Changing an antibody Fv against a bacterial CBS domain-containing protein

The target, a bacterial CBS domain-containing protein: MKVKQIMTNPVVAVAMDDSLGKVKRIFEDTHFHHLLVVDDEKLMGVISDRDLLKALSPRIGTPAETSADLAILDRRAHQIMTRKLISLDDSASVKDAVDIFNQHSISCIPIVNKDRKPVGIVSWRDIMQELGKVTNNRG

The starting Fv, numbered sequentially along each chain: VH: EVQLVESGGGLVQPGGSLRLSCAASGFSVRDFRMHWVRQAPGKGLEWVASINPYNGIISYADSVKGRFTISADTSKNTAYLQMNSLRAEDTAVYYCARDKTRFSPYPGPMAYWGQGTLVTVSS VL: DIQMTQSPSSLSASVGDRVTITCRASQSIGTDLAWYQQKPGKAPKLLIYSADVLQSGVPSRFSGSRSGTDFTLTISSLQPEDFATYYCQQLYSQPATFGQGTKVEIK

Here is the predicted structure of the unmutated complex.
Amino acid sequence: MKVKQIMTNPVVAVAMDDSLGKVKRIFEDTHFHHLLVVDDEKLMGVISDRDLLKALSPRIGTPAETSADLAILDRRAHQIMTRKLISLDDSASVKDAVDIFNQHSISCIPIVNKDRKPVGIVSWRDIMQELGKVTNNRG
Amino acid sequence: EVQLVESGGGLVQPGGSLRLSCAASGFSVRDFRMHWVRQAPGKGLEWVASINPYNGIISYADSVKGRFTISADTSKNTAYLQMNSLRAEDTAVYYCARDKTRFSPYPGPMAYWGQGTLVTVSS
Amino acid sequence: DIQMTQSPSSLSASVGDRVTITCRASQSIGTDLAWYQQKPGKAPKLLIYSADVLQSGVPSRFSGSRSGTDFTLTISSLQPEDFATYYCQQLYSQPATFGQGTKVEIK
């Protein structure tokens, strides 16, 4: 089984200089837990919904929010992104992804095509969903 | 190198139809939001339509909704604007443009533009 | 739809002048605003995106700023090649509306 068969696709991205407000809107409007940060077509980093939560004030969207809390939303995606990425090409096996997750403390693996352009993301959730299909088919 | 080349403009009578093409090179139209923006003679820029073919999101300006259809053909790497029920106020130079950011779910800055194609709607 | 009110509609200036163009959004758009330059017979050219980020290859005399829903394009020292029409565009939501434009003319 190849990672391209189970990966989250299509993937969602932002530019390096997009605001955290835009990142927040993307996570609120979608069910994605990760998004890519790109410069033109080049993969530069990844932001998780946990990364965003760590960066934001809990007061945002409440009566207690301040102008300083709202100013955090003007910070840029590159300021919170994870820069050290471990990626796989789309021909890699699901076992390759499992091995990477077991060896590293990471939440997702970006998938790139032969041109080194990002085409998807694999998470433990993607692997577990595929395992659930195999279990159901046996049962 | 990113290039966009519009074609298909010309003179057409009111009520007529015309199909514009935007041939793209240097990137895949599958990956980027594509736009049509028009400019009537002596007037400002008006956004017309956009398509993000990888997630299927299409949007139209109210002034063209129901009359214009944006589409993309990834095998030809070309975006299209089918214009039906044309009116005199549709007379403009039509530009195609590409968003700066790959895979963006929201509109992005239009970093690349074609040279435009003139559509004249006149009796 | 989000309306973008651009002012002034035109201005006359001399080489070396500081030029300021303002664009107001009808609702909050965060920093999701771009500025474009257009010369007669040419396609628009992206100058500024994300309210204040300079596009690659654009001279540093151009700058953008934001105060709430008010956005400003500044040319610190106008050059002969800067006589053009300038447009803002909101990029918060579709339709991604433009301001009506500001023509910068030689005095």

Nothing here is measured: every structure and every effect on binding is a model's prediction.

Problem 1. Heavy-chain Pro107 grazes target Lys22, and light-chain Asp32 forms a salt bridge with target Arg25. Does heavy-chain P107D/light-chain D32E tend to improve or spoil predicted binding?

Solution. It seems to do neither, so the starting design remains the current lead. Asp107 makes no steady contact, and Glu32 gives up the bridge to pack against Lys22.

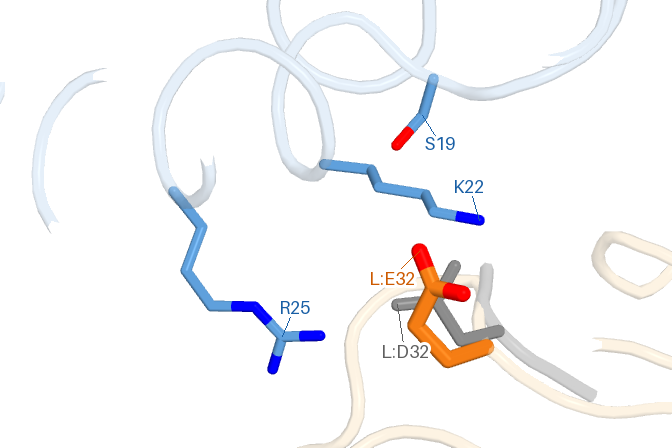
Light-chain D32E near target Lys22 and Arg25, with the old side chain gray, the new one orange and target residues blue. These views use one predicted model apiece and draw its polar contacts as dashes; a bond that most other predictions lack is treated as absent in the text.

Problem 2. Heavy-chain Tyr106, in CDR-H3, packs against target Lys22, Arg25 and Ile26 and hydrogen-bonds to Asp29 and the Arg25 backbone. Does Y106R leave binding intact?

Solution. No, predicted binding is impaired. Arg106 keeps the packing and bridges to Asp29, but puts positive charge beside Arg25. Hydrogen bonds to that residue's backbone also disappear, which may contribute.

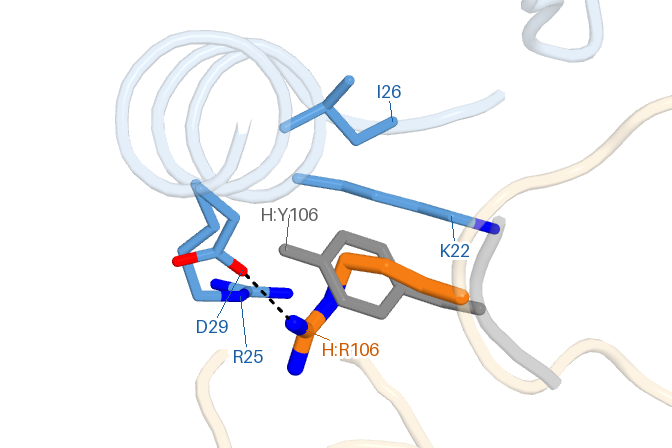
Heavy-chain Y106R with target Lys22, Arg25, Ile26 and Asp29.

Problem 3. With heavy-chain Y106T at the same target helix, is binding tightened or loosened?

Solution. Seemingly neither, in the model, and Tyr106 stays. Threonine packs against target Lys22 and Ile26 and hydrogen-bonds to Lys22, suggesting that a small polar residue can stand in for the ring.

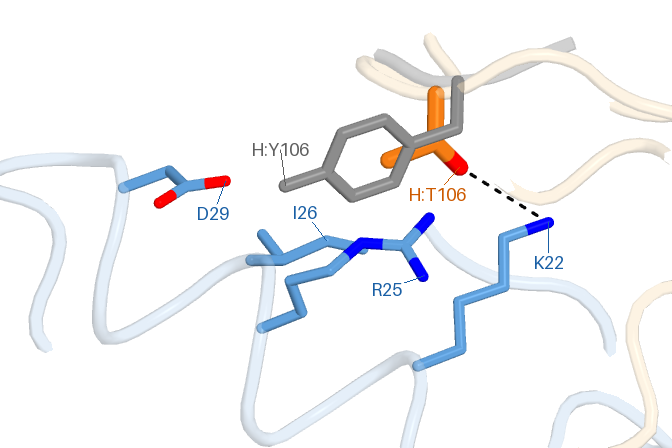
Heavy-chain Y106T with target Lys22, Arg25, Ile26 and Asp29.

Problem 4. Heavy-chain Tyr54 rests on target Pro10 and hydrogen-bonds to the Val11 backbone. Light-chain Tyr92 packs against target Arg25 and bonds to it through its own backbone. Would heavy-chain Y54S/light-chain Y92V disrupt binding?

Solution. Yes, modelled binding is disrupted. Ser54 only brushes Pro10, and Val92 has no steady contact. Losing either ring could be responsible.

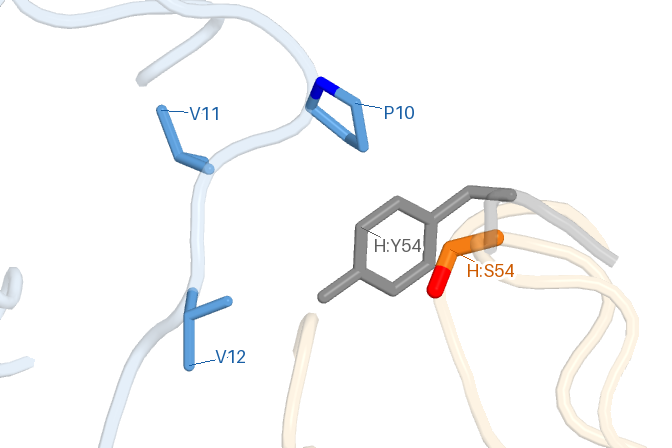
Heavy-chain Y54S with target Pro10, Val11 and Val12.

Problem 5. Heavy-chain Gly26 skims target Glu41, and light-chain framework Tyr49 hydrogen-bonds to target Asp17. Does heavy-chain G26H/light-chain Y49I lose or gain affinity?

Solution. Neither gain nor loss is predicted, and the pair is set aside. Both new residues make only glancing contact, so the Tyr49 bond appears dispensable.

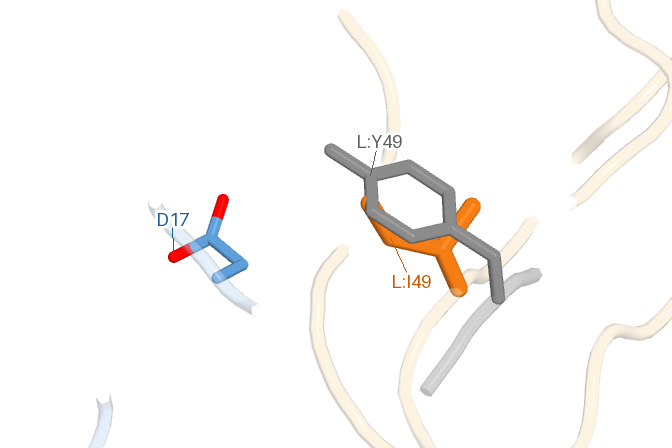
Light-chain Y49I with target Asp17.

Problem 6. Light-chain D32Q replaces the aspartate paired with target Arg25. Should this variant bind better or worse than the current lead?

Solution. Worse; predicted binding drops. Gln32 packs against target Lys22 without a salt bridge. Glu32 also lacked the bridge in step 1 and was tolerated, so negative charge near this basic patch may matter more, though that step included another change.

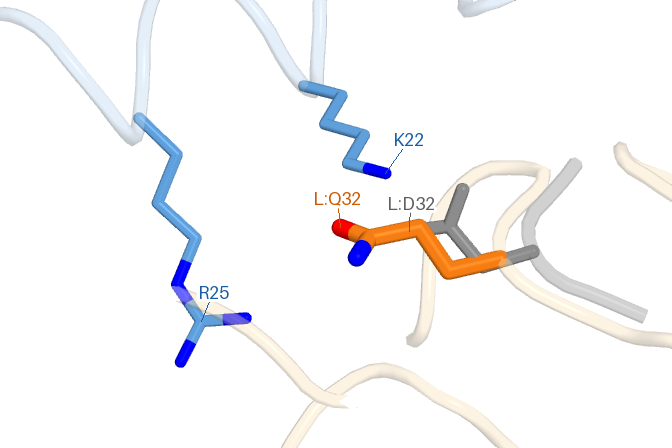
Light-chain D32Q with target Lys22 and Arg25.

Problem 7. Light-chain Tyr92, in CDR-L3, lies against target Arg25. Does Y92Q tend to improve or spoil binding?

Solution. It tends to spoil it, by prediction. Gln92 keeps the backbone bond and adds a side-chain hydrogen bond to Arg25, but the packing goes. A flat ring probably suits arginine better.

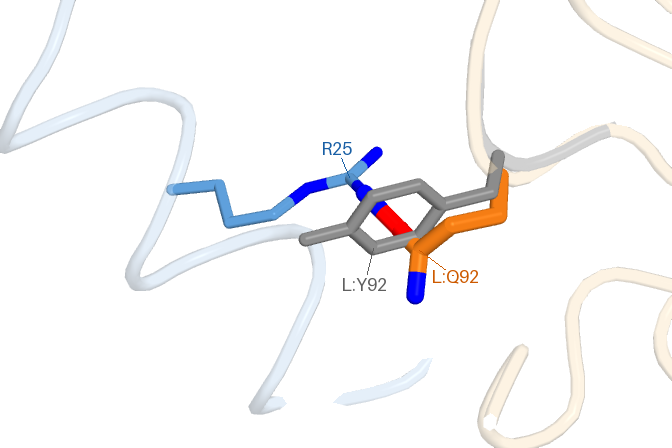
Light-chain Y92Q with target Arg25.

Problem 8. Heavy-chain Phe32 packs against target Glu41. Light-chain Ser50 hydrogen-bonds to the target Asp17 backbone and, through its own backbone, to Arg76. Does heavy-chain F32Y/light-chain S50R leave binding intact?

Solution. No, predicted binding is severely impaired, and the model cannot place the antibody reliably. A long, positive side chain might crowd and repel Arg76, but neither change is tested alone.

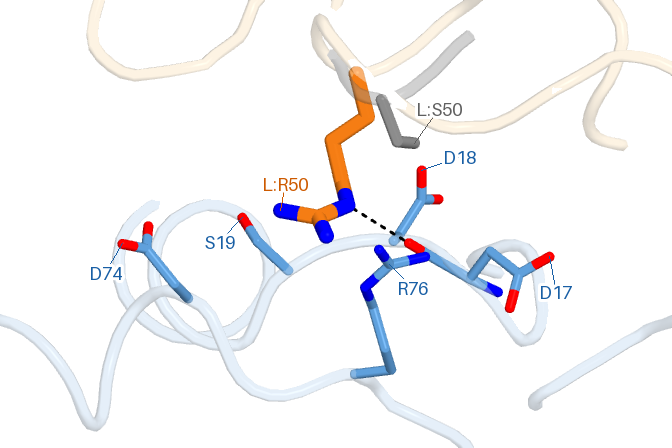
Light-chain S50R with target Asp17, Asp18, Ser19, Asp74 and Arg76.

Problem 9. Neither heavy-chain Asn52 nor Ala111 steadily touches the target. With N52H/A111K, is binding tightened or loosened?

Solution. Tightened, by the look of the model, and this becomes the current lead. His52 makes no steady contact, and Lys111 just reaches target Asp40. Elsewhere, heavy-chain Tyr54 gains a hydrogen bond to target Asn9, and heavy-chain Arg102 a backbone bond to Asp40. The benefit may be indirect and cannot be assigned to either change.

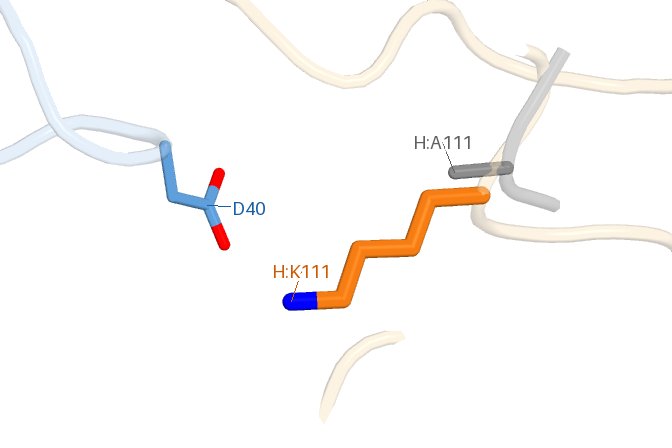
Heavy-chain A111K with target Asp40.

Problem 10. Light-chain Val53 packs against target Asp17, and light-chain Tyr92 against target Arg25. Would V53T/Y92I disrupt binding?

Solution. Yes, predicted binding falls sharply. Both replacements keep their predecessors' contacts. Light-chain Tyr49 loses its bond to Asp17, but that was tolerated in step 5, so the contacts do not explain the drop.

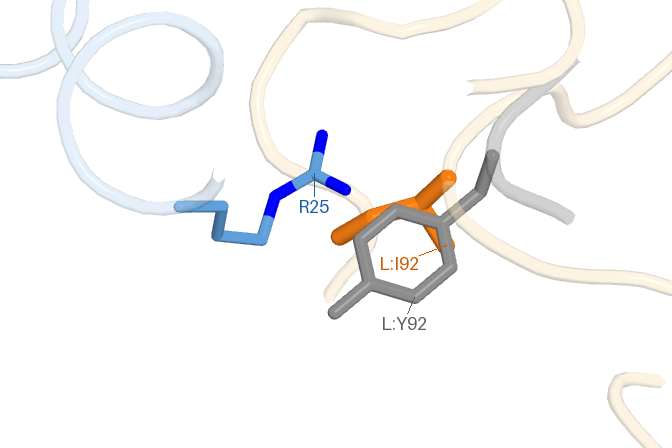
Light-chain Y92I with target Arg25.

Problem 11. Heavy-chain Gly26 grazes target Glu41, while heavy-chain Tyr106 lies on the target helix and bonds to Asp29. Does G26A/Y106R lose or gain affinity against the current lead?

Solution. Neither, as computed, and the current lead stays. Ala26 makes no steady contact, and Arg106 again bridges to Asp29 beside Arg25. Heavy-chain Lys100 and Lys111 replace Arg98 in pairing with target Asp40, perhaps offsetting the cost seen in step 2.

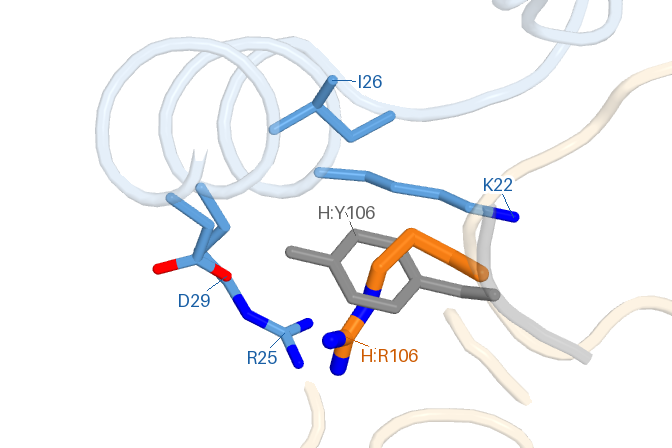
Heavy-chain Y106R with target Lys22, Arg25, Ile26 and Asp29.

Problem 12. Light-chain Y92G removes the side chain lying against target Arg25. Should it bind better or worse?

Solution. Worse; modelled binding drops. Gly92 retains the backbone bond without the packing. Every variant lacking Tyr92 has fared worse, which points to the ring itself.

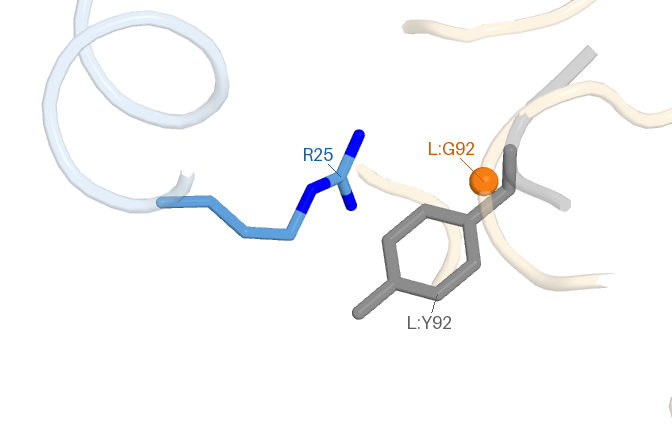
Light-chain Y92G with target Arg25.

Problem 13. Heavy-chain Phe27, in CDR-H1, makes only slight contact with target Glu41. Does F27R tend to improve or spoil binding?

Solution. It is predicted to do neither and is not kept. Arg27 packs against Glu41 and forms a salt bridge with it. Heavy-chain Arg102 meanwhile loses its bond to target Pro118 and nears positive Lys117, possibly cancelling the gain.

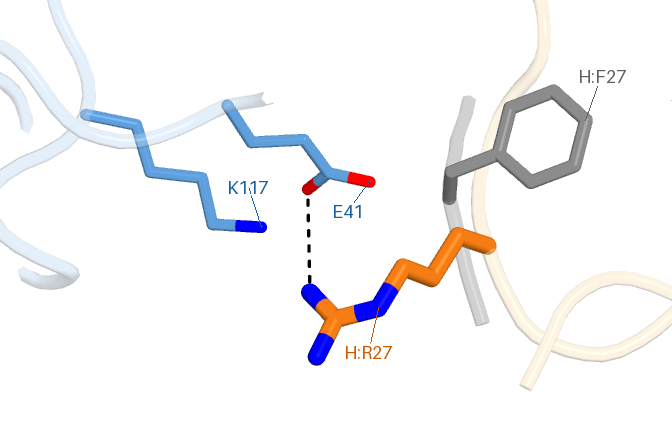
Heavy-chain F27R with target Glu41 and Lys117.

Problem 14. Heavy-chain Arg102, in CDR-H3, bridges to target Glu41, packs against it and Lys117, and hydrogen-bonds to the Asp40 and Pro118 backbones. Does R102I leave binding intact?

Solution. Yes, and predicted binding improves, making this the current lead. Ile102 keeps the backbone bond to Asp40 and packs against target Val38 and Glu41, while heavy-chain Phe103 gains contact with Pro118. Hydrophobic packing seems worth more here than the salt bridge.

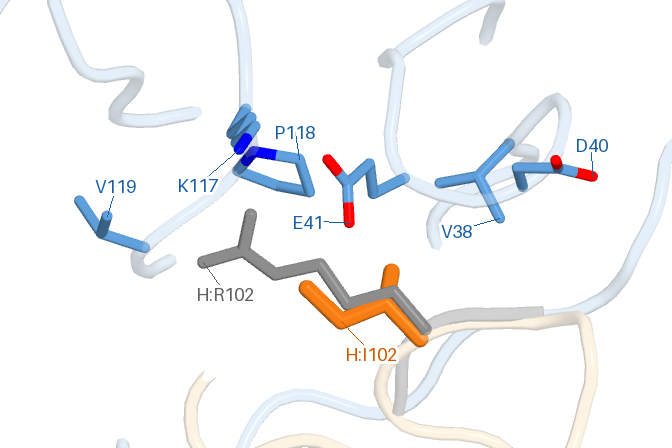
Heavy-chain R102I with target Val38, Asp40, Glu41, Lys117 and Pro118.

Problem 15. Heavy-chain Arg30 brushes target Asn9, and light-chain Gly30 has no steady contact. With heavy-chain R30Y/light-chain G30D, is binding tightened or loosened?

Solution. Loosened, by the look of the prediction. Tyr30 makes no steady contact. Asp30 bridges to target Arg25, but light-chain Tyr92 loses its backbone bond there, perhaps a poor exchange. Either change could be at fault.

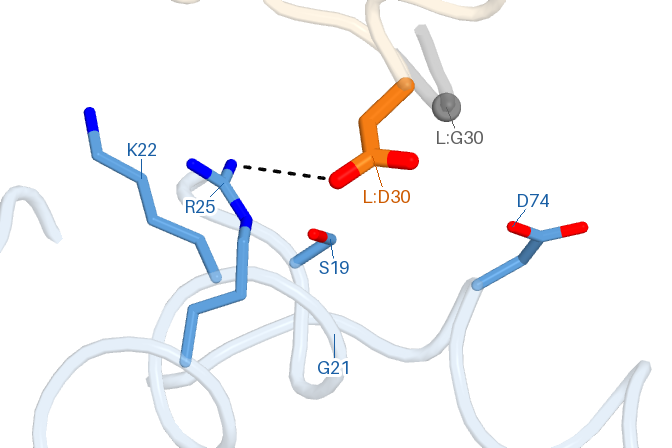
Light-chain G30D with target Lys22, Arg25 and Asp74.

Problem 16. Heavy-chain Asn55 skims target Pro10. Heavy-chain Phe103 packs against target Val11, Val12 and Pro118 and pairs backbones with Ala13. Would N55L/F103Y disrupt binding?

Solution. No, predicted binding is enhanced, and both changes are kept. Leu55 packs against Val12, while Tyr103 preserves the ring's contacts and adds a hydrogen bond to the Pro118 backbone. Both plausibly suit this largely nonpolar patch, though their shares are unknown.

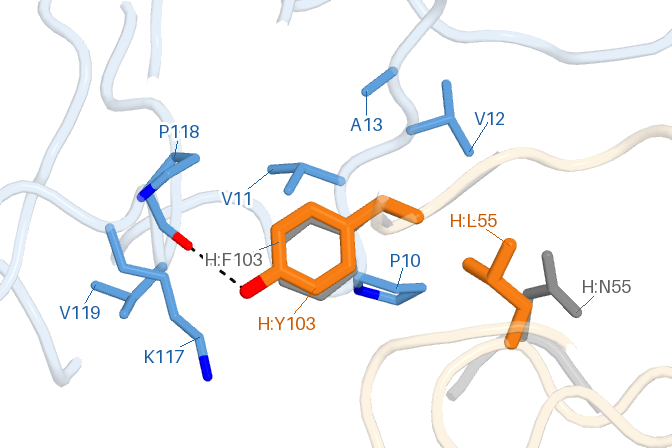
Heavy-chain N55L/F103Y with target Pro10, Val11, Val12, Ala13 and Pro118.

The best design carries heavy-chain N52H/N55L/R102I/F103Y/A111K and is predicted to bind far better than the start: VH: EVQLVESGGGLVQPGGSLRLSCAASGFSVRDFRMHWVRQAPGKGLEWVASIHPYLGIISYADSVKGRFTISADTSKNTAYLQMNSLRAEDTAVYYCARDKTIYSPYPGPMKYWGQGTLVTVSS VL: DIQMTQSPSSLSASVGDRVTITCRASQSIGTDLAWYQQKPGKAPKLLIYSADVLQSGVPSRFSGSRSGTDFTLTISSLQPEDFATYYCQQLYSQPATFGQGTKVEIK

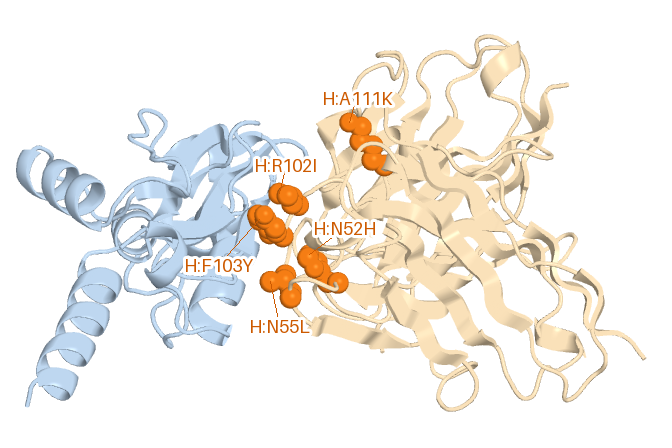
The final complex, with the target pale blue, the binder pale orange and changed side chains as orange spheres.

The predictions favor hydrophobic side chains, backed by bonds to the backbone, over target Pro10 to Ala13, Val38 and Pro118. In the heavy chain, that means isoleucine at 102 and, on evidence from paired changes, tyrosine at 54 and 103 and leucine at 55. Heavy-chain His52 and Lys111 are favored together, with little direct contact. Against the target helix, heavy-chain 106 accepts tyrosine or threonine, while arginine is at best neutral.

In the light chain, the predictions favor tyrosine at 92 against target Arg25 and an acidic residue at 32. Ser50, near target Asp17 and Arg76, is safest left small, while Asp52 and Arg66 hold untested salt bridges to target Arg76 and Asp74. The predictions argue against replacing light-chain Tyr92, neutralizing light-chain Asp32, combining heavy-chain F32Y with light-chain S50R, or counting on an added salt bridge alone to improve binding.